The target was a DUF6314 domain-containing protein from Pseudonocardia thermophila.

Target sequence: MLSMAAEVSHAARRAFAGLAGDWHLTRTFEPGIGTFTGTATFSPVADDVLHYREEGELQLTDGHRGQAWREYDYRLVGDEIHICFAGTANAGKLLHRLRPGDGATTDVHLCVADTYTGHYDLSALPDRFVVEMDVHGPKKAYSSRTVFTR

Starting binder sequence: MKKIKLGDNSYLYKEDDDYYLYVEGSGSYKISRDAAYVILYEVPYDADLDDDYYYSSNARIDFYIK

This is the structural model for those sequences.
């Protein structure tokens, strides 16, 4: 009988493999603040690292529009996937930990005063996944929902 | 607080309790706090550029000129 750790590690490997490649995404910000529409790519750069880059257009309800990009590294670490900043200033700094084997939401503390709670629905990989983010701080609460499709 | 460089042509800053978006070629625009936080979600600054600016080493927004 396979150990619990081995089964959880296989679930993380399957999710990691299922993320690779090209995606379309739409992100909405509640309450009615704006949208982002674009593409994302998970590029294998090592056996245990996918480089994530999204790029597209941010549209704010006040009329401002811009072209935006951002990057992360997704790292397979045992039974987890670690989402880390890819930039030179804080390379490897952790954003979120995912445990696909648990099938559960992963919570991560990112800012000094702000709490970022992420919910990742990976159940439709490799075709689709959804990321919901709740952001709470001393002055503001908002949420985002990102739907990735291909 | 220091200004936040968003890309090649824009930065975000706060004056008193108000947020402002500067776009080169257009000028400064007062924006809502909600809009400022969405911008910072897309450009989560992570470093000092210099004494005047924070910046993100892993994200960028370049706003269109109005």
């Amino acid at each position: 009988m396979l150990s619990m750790a081995a089964e959880v590690s296989h679930a993380a490997r399957r999710a990691f493999a299922g993320l690779a490649g090209d995606w379309h995404l739409t992100r909405t910000f509640e309450p009615g603040i704006g949208t982002f529409t674009g593409t994302a790519t998970f590029s294998p750069v090592a056996d245990d690292v996918l480089h994530y880059r999204e790029e597209g257009e941010l549209q704010l309800t006040d009329g401002h529009r811009g072209q935006a990009w951002r990057e992360y590294d997704y790292r397979l670490v045992g039974d987890e996937i670690h989402i880390c900043f890819a930039g030179t200033a804080n390379a490897g700094k952790l954003l979120h930990r995912l445990r696909p084997g648990d099938g559960a939401t992963t919570d991560v503390h990112l800012c000094v005063a702000d709490t970022y709670t992420g919910h990742y629905d990976l159940s439709a990989l490799p075709d689709r996944f959804v990321v919901e983010m709740d952001v709470h701080g001393p002055k503001k609460a908002y949420s985002s929902r990102t739907v990735f499709t291909r | 607080m220091k200004k936040i460089k968003l890309g090649d042509n824009s930065y975000l800053y706060k004056e008193d309790d108000d947020y402002y978006l500067y776009v080169e070629g257009s000028g400064s625009y007062k924006i809502s706090r909600d809009a400022a936080y969405v911008i910072l979600y897309e450009v989560p600054y992570d470093a000092d550029l210099d004494d005047d600016y924070y910046y993100s080493s892993n994200a960028r927004i370049d706003f269109y000129i109005k």

All structures and binding outcomes described here were computed rather than measured.

The first variant changed the binder's I to R at position 39 and D to V at position 62. I39, in the helix, had rested against target L60, while D62 paired its strand backbone with target Q67. Scoring these mutations suggested far poorer binding, and the starting design remained the running best. No reliable bound arrangement emerged. A charge beside a leucine may have been costly, but neither mutation was tested alone.

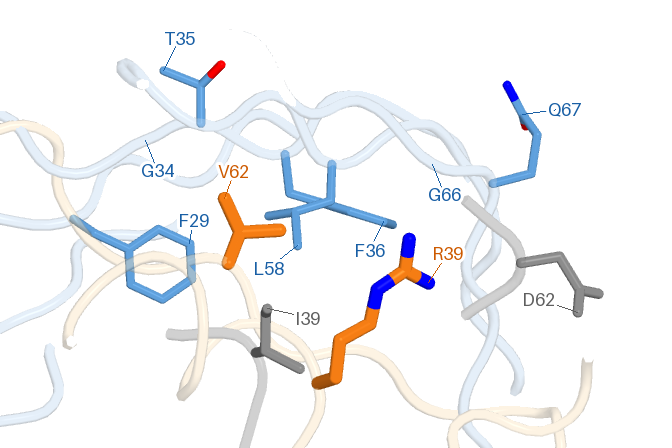
I to R at position 39 and D to V at position 62, overlaid on the earlier pose, with old side chains gray, new ones orange and target residues, including F36, L58 and Q67, blue. Throughout, dashed lines are the polar contacts of just the one model drawn; the text goes by what most predictions agree on, which may be fewer bonds.

The next mutation was Y to P at position 64, in a binder loop. The tyrosine had hydrogen-bonded to target E57 and Q67 and paired its backbone with target R65. The binder bearing proline was predicted to stick worse than the running best. P64 only grazed R65, and those bonds disappeared. Proline lacks an amide hydrogen and restricts backbone shape, so it probably disrupted the pairing.

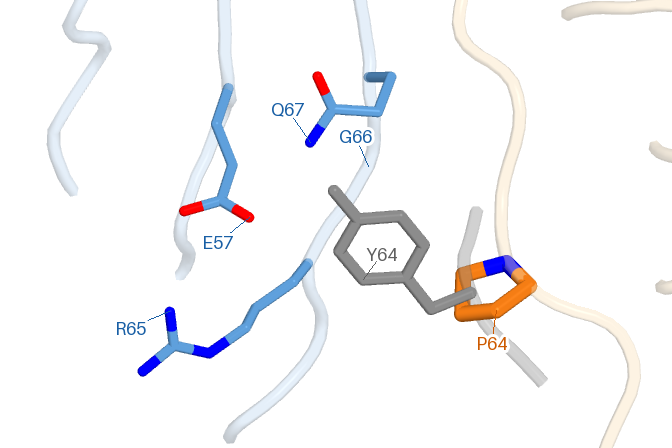
Y to P at position 64, beside target E57, R65, G66 and Q67.

Another variant changed D to G at position 46, a binder strand residue that had touched target N90 and made a backbone hydrogen bond to it. With glycine in place, predicted affinity fell. G46 lost N90 and only brushed target C111, Y116 and K140, while several other contacts shifted. Glycine's flexibility may have loosened this part of the binder.

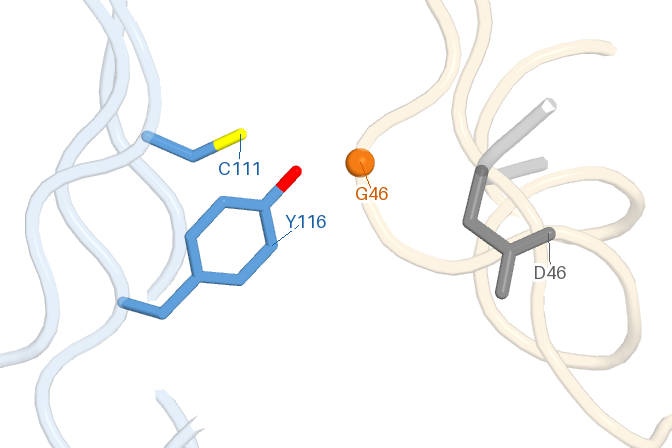
D to G at position 46, with the old binder overlaid on the new pose near target C111 and Y116.

The mutation L to F at position 21 enlarged a binder strand residue lying against target H64. Predicted binding afterward was much weaker. F21 still met H64, and a few contacts changed elsewhere, none clearly accounting for so large a loss.

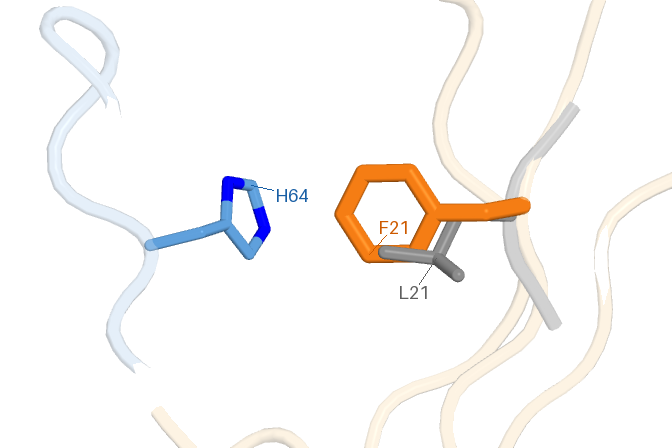
L to F at position 21, beside target H64.

In the binder's helix came Y to D at position 41. The tyrosine had contacted target R27, F29 and M133, with a hydrogen bond to S144 and a backbone bond to R70. Scoring the mutation suggested better binding, and this variant became the running best. D41 formed a salt bridge with target K140 and hydrogen bonds with target Y116 and Y142, while binder E42 gained a salt bridge to target R70. A small carboxylate probably suited these hydroxyls and positive charges well enough to outweigh the lost ring packing.

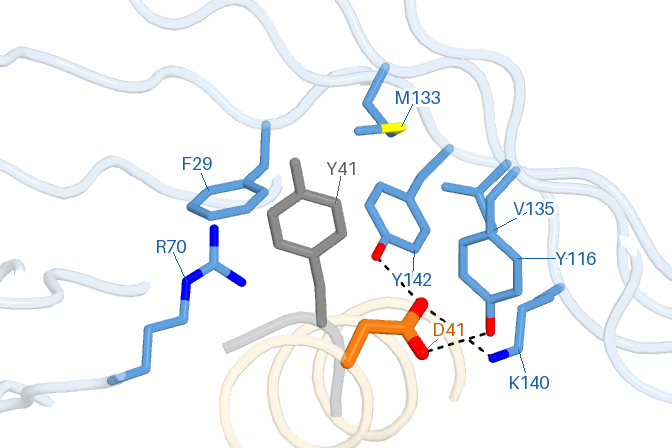
Y to D at position 41, among target residues including R70, Y116, K140 and Y142.

With D41 carried forward, the next mutation was E to Q at position 42. The glutamate had formed salt bridges with target R27 and R70 and touched F29, but also lay near the target's negative E54. The binder bearing glutamine was predicted to stick about as well as the running best, which was kept. Q42 made only faint contact with R27, E54 and R70. Removing the charge may have given up attraction and repulsion in similar measure.

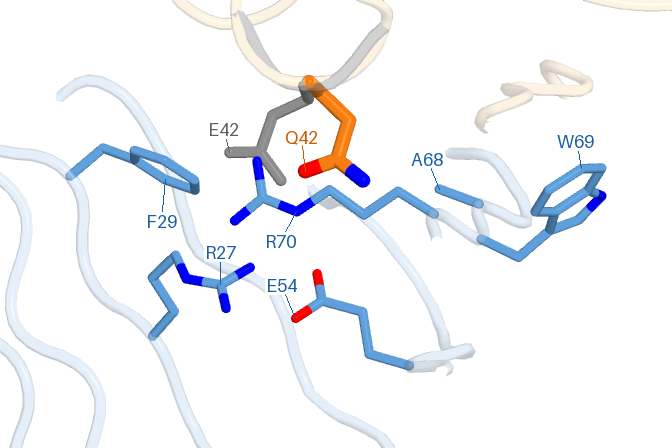
E to Q at position 42, near target R27, F29, E54 and R70.

One variant combined V to I at position 38 with R to F at position 60. Binder V38 had nestled against target F29, I33 and Y142, while binder R60 lay against target W69 and paired with its backbone. When both went into the binder, predicted affinity fell sharply. The new residues kept the same partners, so the contacts did not explain the drop or show which mutation caused it.

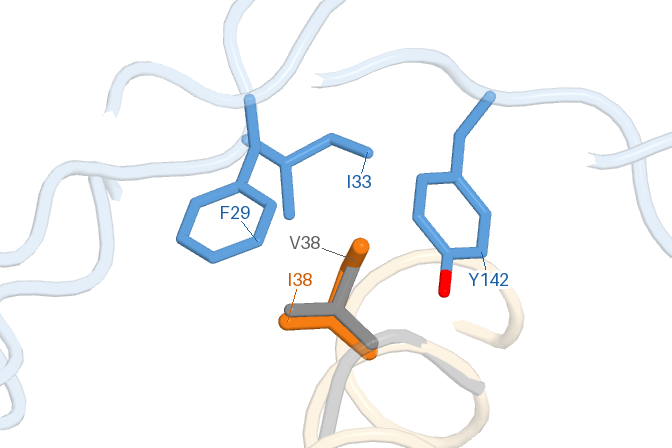
V to I at position 38, beside target F29, I33 and Y142.

Two helix mutations followed, D to Q at position 34 and E to M at position 42. Binder D34 had touched target I33, and binder E42 sat among target R27, F29, E54 and R70. Computed binding after the pair was stronger, making this the running best. Q34 touched target P31 as well as I33 and hydrogen-bonded to the backbone of target A141. M42 settled against target F29 and F36, and binder I39 regained a contact with target L60 that had lapsed when D41 arrived. Glutamine's longer reach and methionine's flexible fit against aromatic rings were both plausible contributors, though their shares could not be separated.

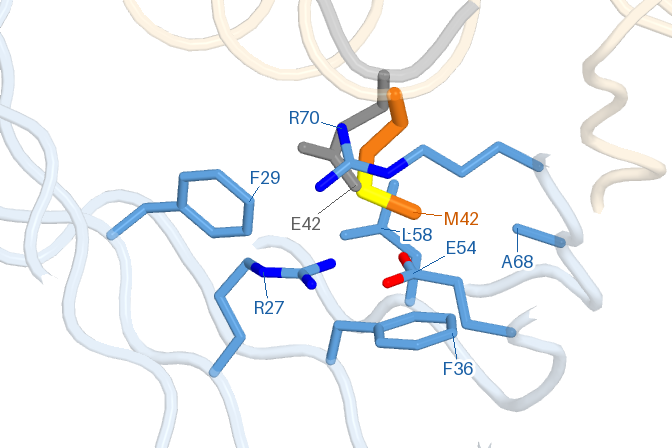
E to M at position 42, among target residues including R27, F29, F36 and R70.

On the binder now carrying Q34, D41 and M42, the next mutation was F to Q at position 63. This strand phenylalanine had leaned on target H64 and R65. Scoring the glutamine suggested far poorer binding. The variant could not be placed on the target with confidence. A polar, flexible side chain may have failed to replace the ring's support for the strand.

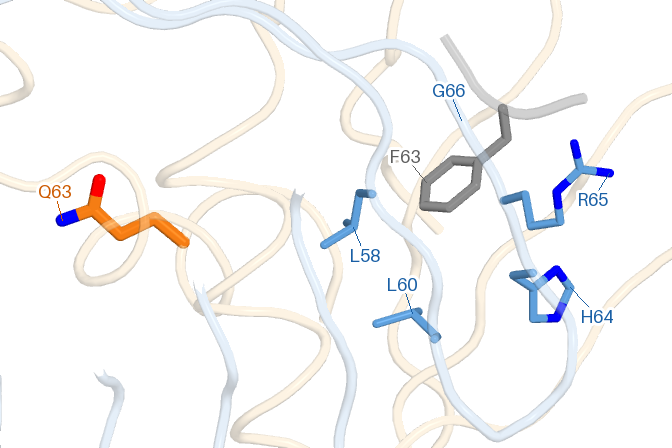
F to Q at position 63, overlaid on the earlier pose near target L60, H64 and R65.

The same binder strand then received I to L at position 61 and F to L at position 63. I61 had touched target A68, and F63 target H64 and R65. The binder bearing both leucines was predicted to stick much worse than the running best. L61 reached target L58 and G66 as well as A68, but L63 only skimmed R65 and G66, and binder Y64 lost its hydrogen bond to target Q67. Together with the glutamine result, this suggested that the ring at 63 mattered, although L61 could also have hurt.

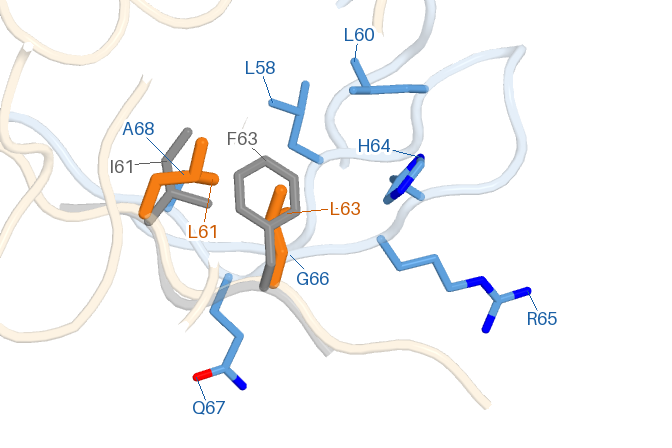
I to L at position 61 and F to L at position 63, near target L58, H64, R65 and A68.

Next came Y to H at position 29 with D to E at position 46. In the running best, Y29 touched target H64 and D46 touched target A89. With these mutations in the binder, modelled affinity fell. H29 still met H64, and E46 contacted target N90 instead of A89. Either the smaller ring or the longer acid might have fitted less well, but the contacts did not settle it.

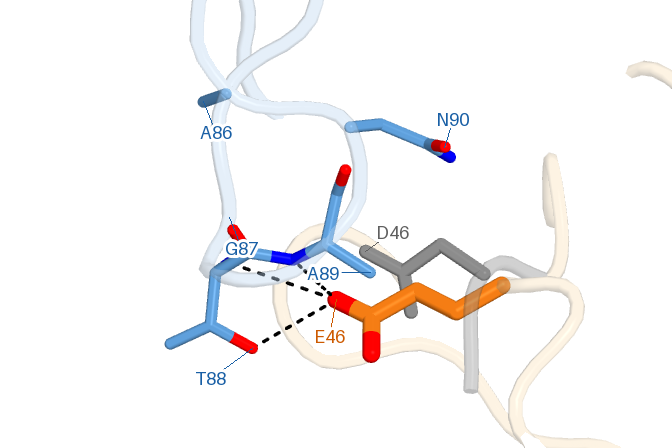
D to E at position 46, beside the target loop from A86 to N90.

Another variant paired R to D at position 33 with M to V at position 42. In the binder's helix, R33 had lain along target K139, and M42 against target F29 and F36. Binding afterward was predicted to be weaker. D33 had no lasting target contact, and V42 lost both rings, only brushing target L58, A68 and R70. Valine was probably too short to replace methionine, though the loss at 33 may have contributed.

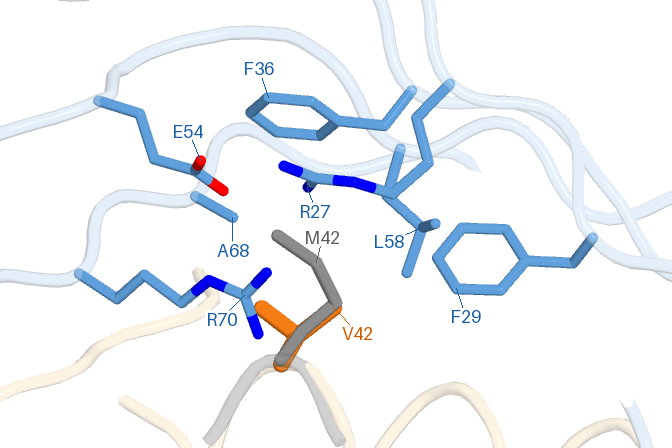
M to V at position 42, near target F29, F36, L58 and R70.

The helix was then given R to E at position 33 and I to Y at position 39, replacing residues that had touched target K139 and L60, respectively. Scoring this pair suggested much poorer binding. E33 scarcely met K139 despite their opposite charges. Y39 contacted target L58 and L60, but binder Q34, F63 and Y64 each lost an interaction. The bulky tyrosine may have pushed nearby parts of the interface apart, though its effect was not isolated.

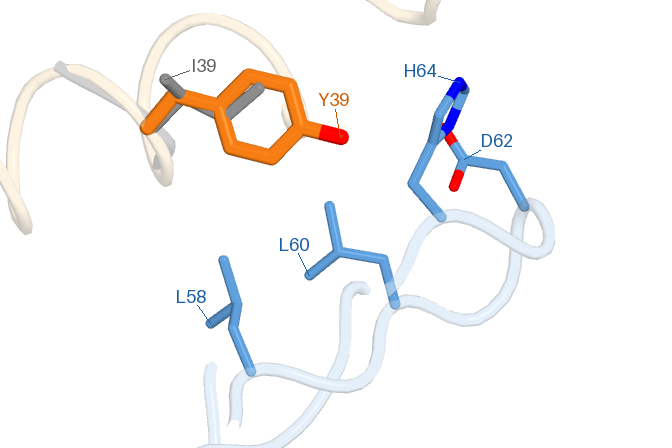
I to Y at position 39, beside target L58, L60, D62 and H64.

The mutation P to H at position 44 replaced a binder loop residue resting on target F85. The binder bearing histidine was expected to stick worse than the running best. H44 found no stable partner on the target, and binder D41 lost its salt bridge and backbone bond to target R70 while regaining a bond to target Y116. Proline probably supplied both a nonpolar contact and a loop shape that positioned the neighboring helix.

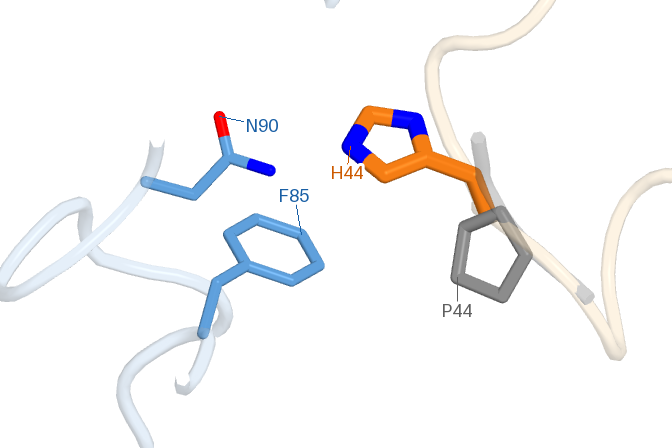
P to H at position 44, near target F85 and N90.

Another variant changed Y to E at position 64. Binder Y64 had lain along target R65, G66 and Q67, hydrogen-bonding to E57, Q67 and the backbone of R65. With glutamate in the binder, predicted affinity roughly held, and the running best stayed unchanged. E64 kept the backbone bond and added a salt bridge with R65, perhaps offsetting the lost bonds and its closeness to negative E57. Set beside the proline result, this suggested that backbone pairing mattered more here than the ring.

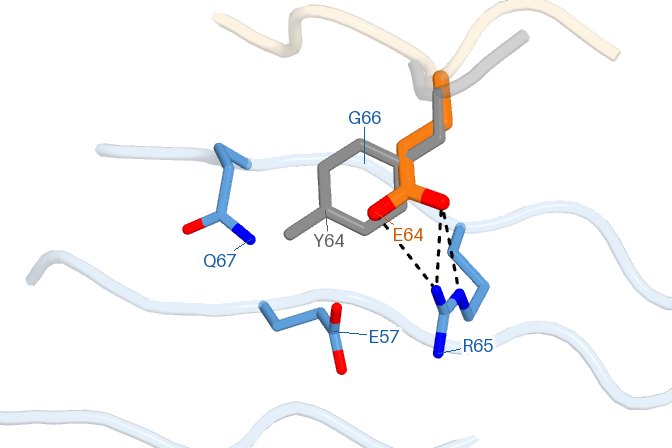
Y to E at position 64, beside target E57, R65, G66 and Q67.

Two strand mutations came together, Y to W at position 55 and A to N at position 59. Binder Y55 had made no persistent target contact, while binder A59 sat against target R70. Modelled binding after this pair was far weaker. W55 still lacked a steady partner and N59 still met R70, but helix contacts rearranged, including the loss of binder I39's contact with target L60. Either larger side chain might have shifted the binder, though the local contacts offered no clear explanation.

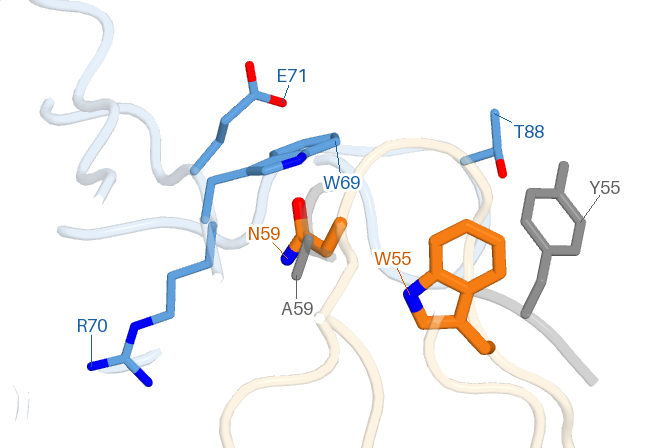
A to N at position 59 and Y to W at position 55, with target W69, R70, E71 and T88.

The best design overall carried D to Q at position 34, Y to D at position 41 and E to M at position 42. It was predicted to bind far better than the start, with a confidently modelled interface.

Final binder sequence: MKKIKLGDNSYLYKEDDDYYLYVEGSGSYKISRQAAYVILDMVPYDADLDDDYYYSSNARIDFYIK

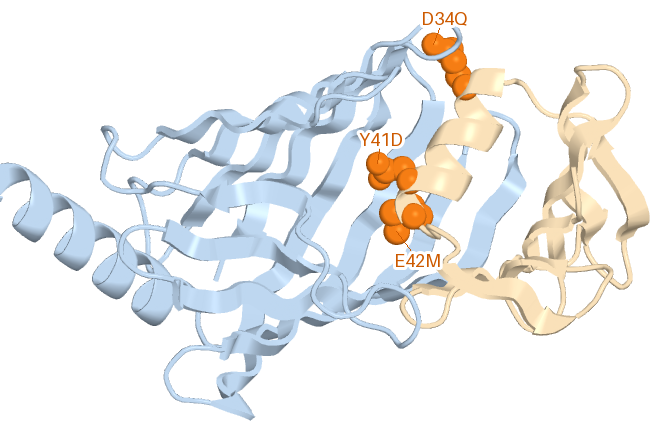
The whole final complex, with the target pale blue, the binder pale orange and side chains that differ from the start as orange spheres.

The predictions favored a binder that held this target with a paired strand and a helix. Binder N58, R60, D62 and Y64 made backbone hydrogen bonds to target E71, W69, Q67 and R65, respectively. Along that stretch, phenylalanine was preferred at 63, while 64 accepted tyrosine or glutamate, both of which preserved the pairing.

In the helix, the clearest predicted gain was a small acid at 41, which ended up facing target R70 and Y142. A longer polar residue at 34, reaching the backbone of target A141, and a flexible nonpolar one at 42, meeting target F29 and F36, were favored as a pair. Binder V38 and I39 covered the target's nonpolar F29, I33 and L60.

The predictions argued against phenylalanine at binder position 21, histidine at 44, glycine at 46, glutamine at 63 and proline at 64. They also disfavored variants with larger residues at 38, 39 or 59, an acid at 33 or valine at 42, although each of those came with a second mutation that could have shared the blame.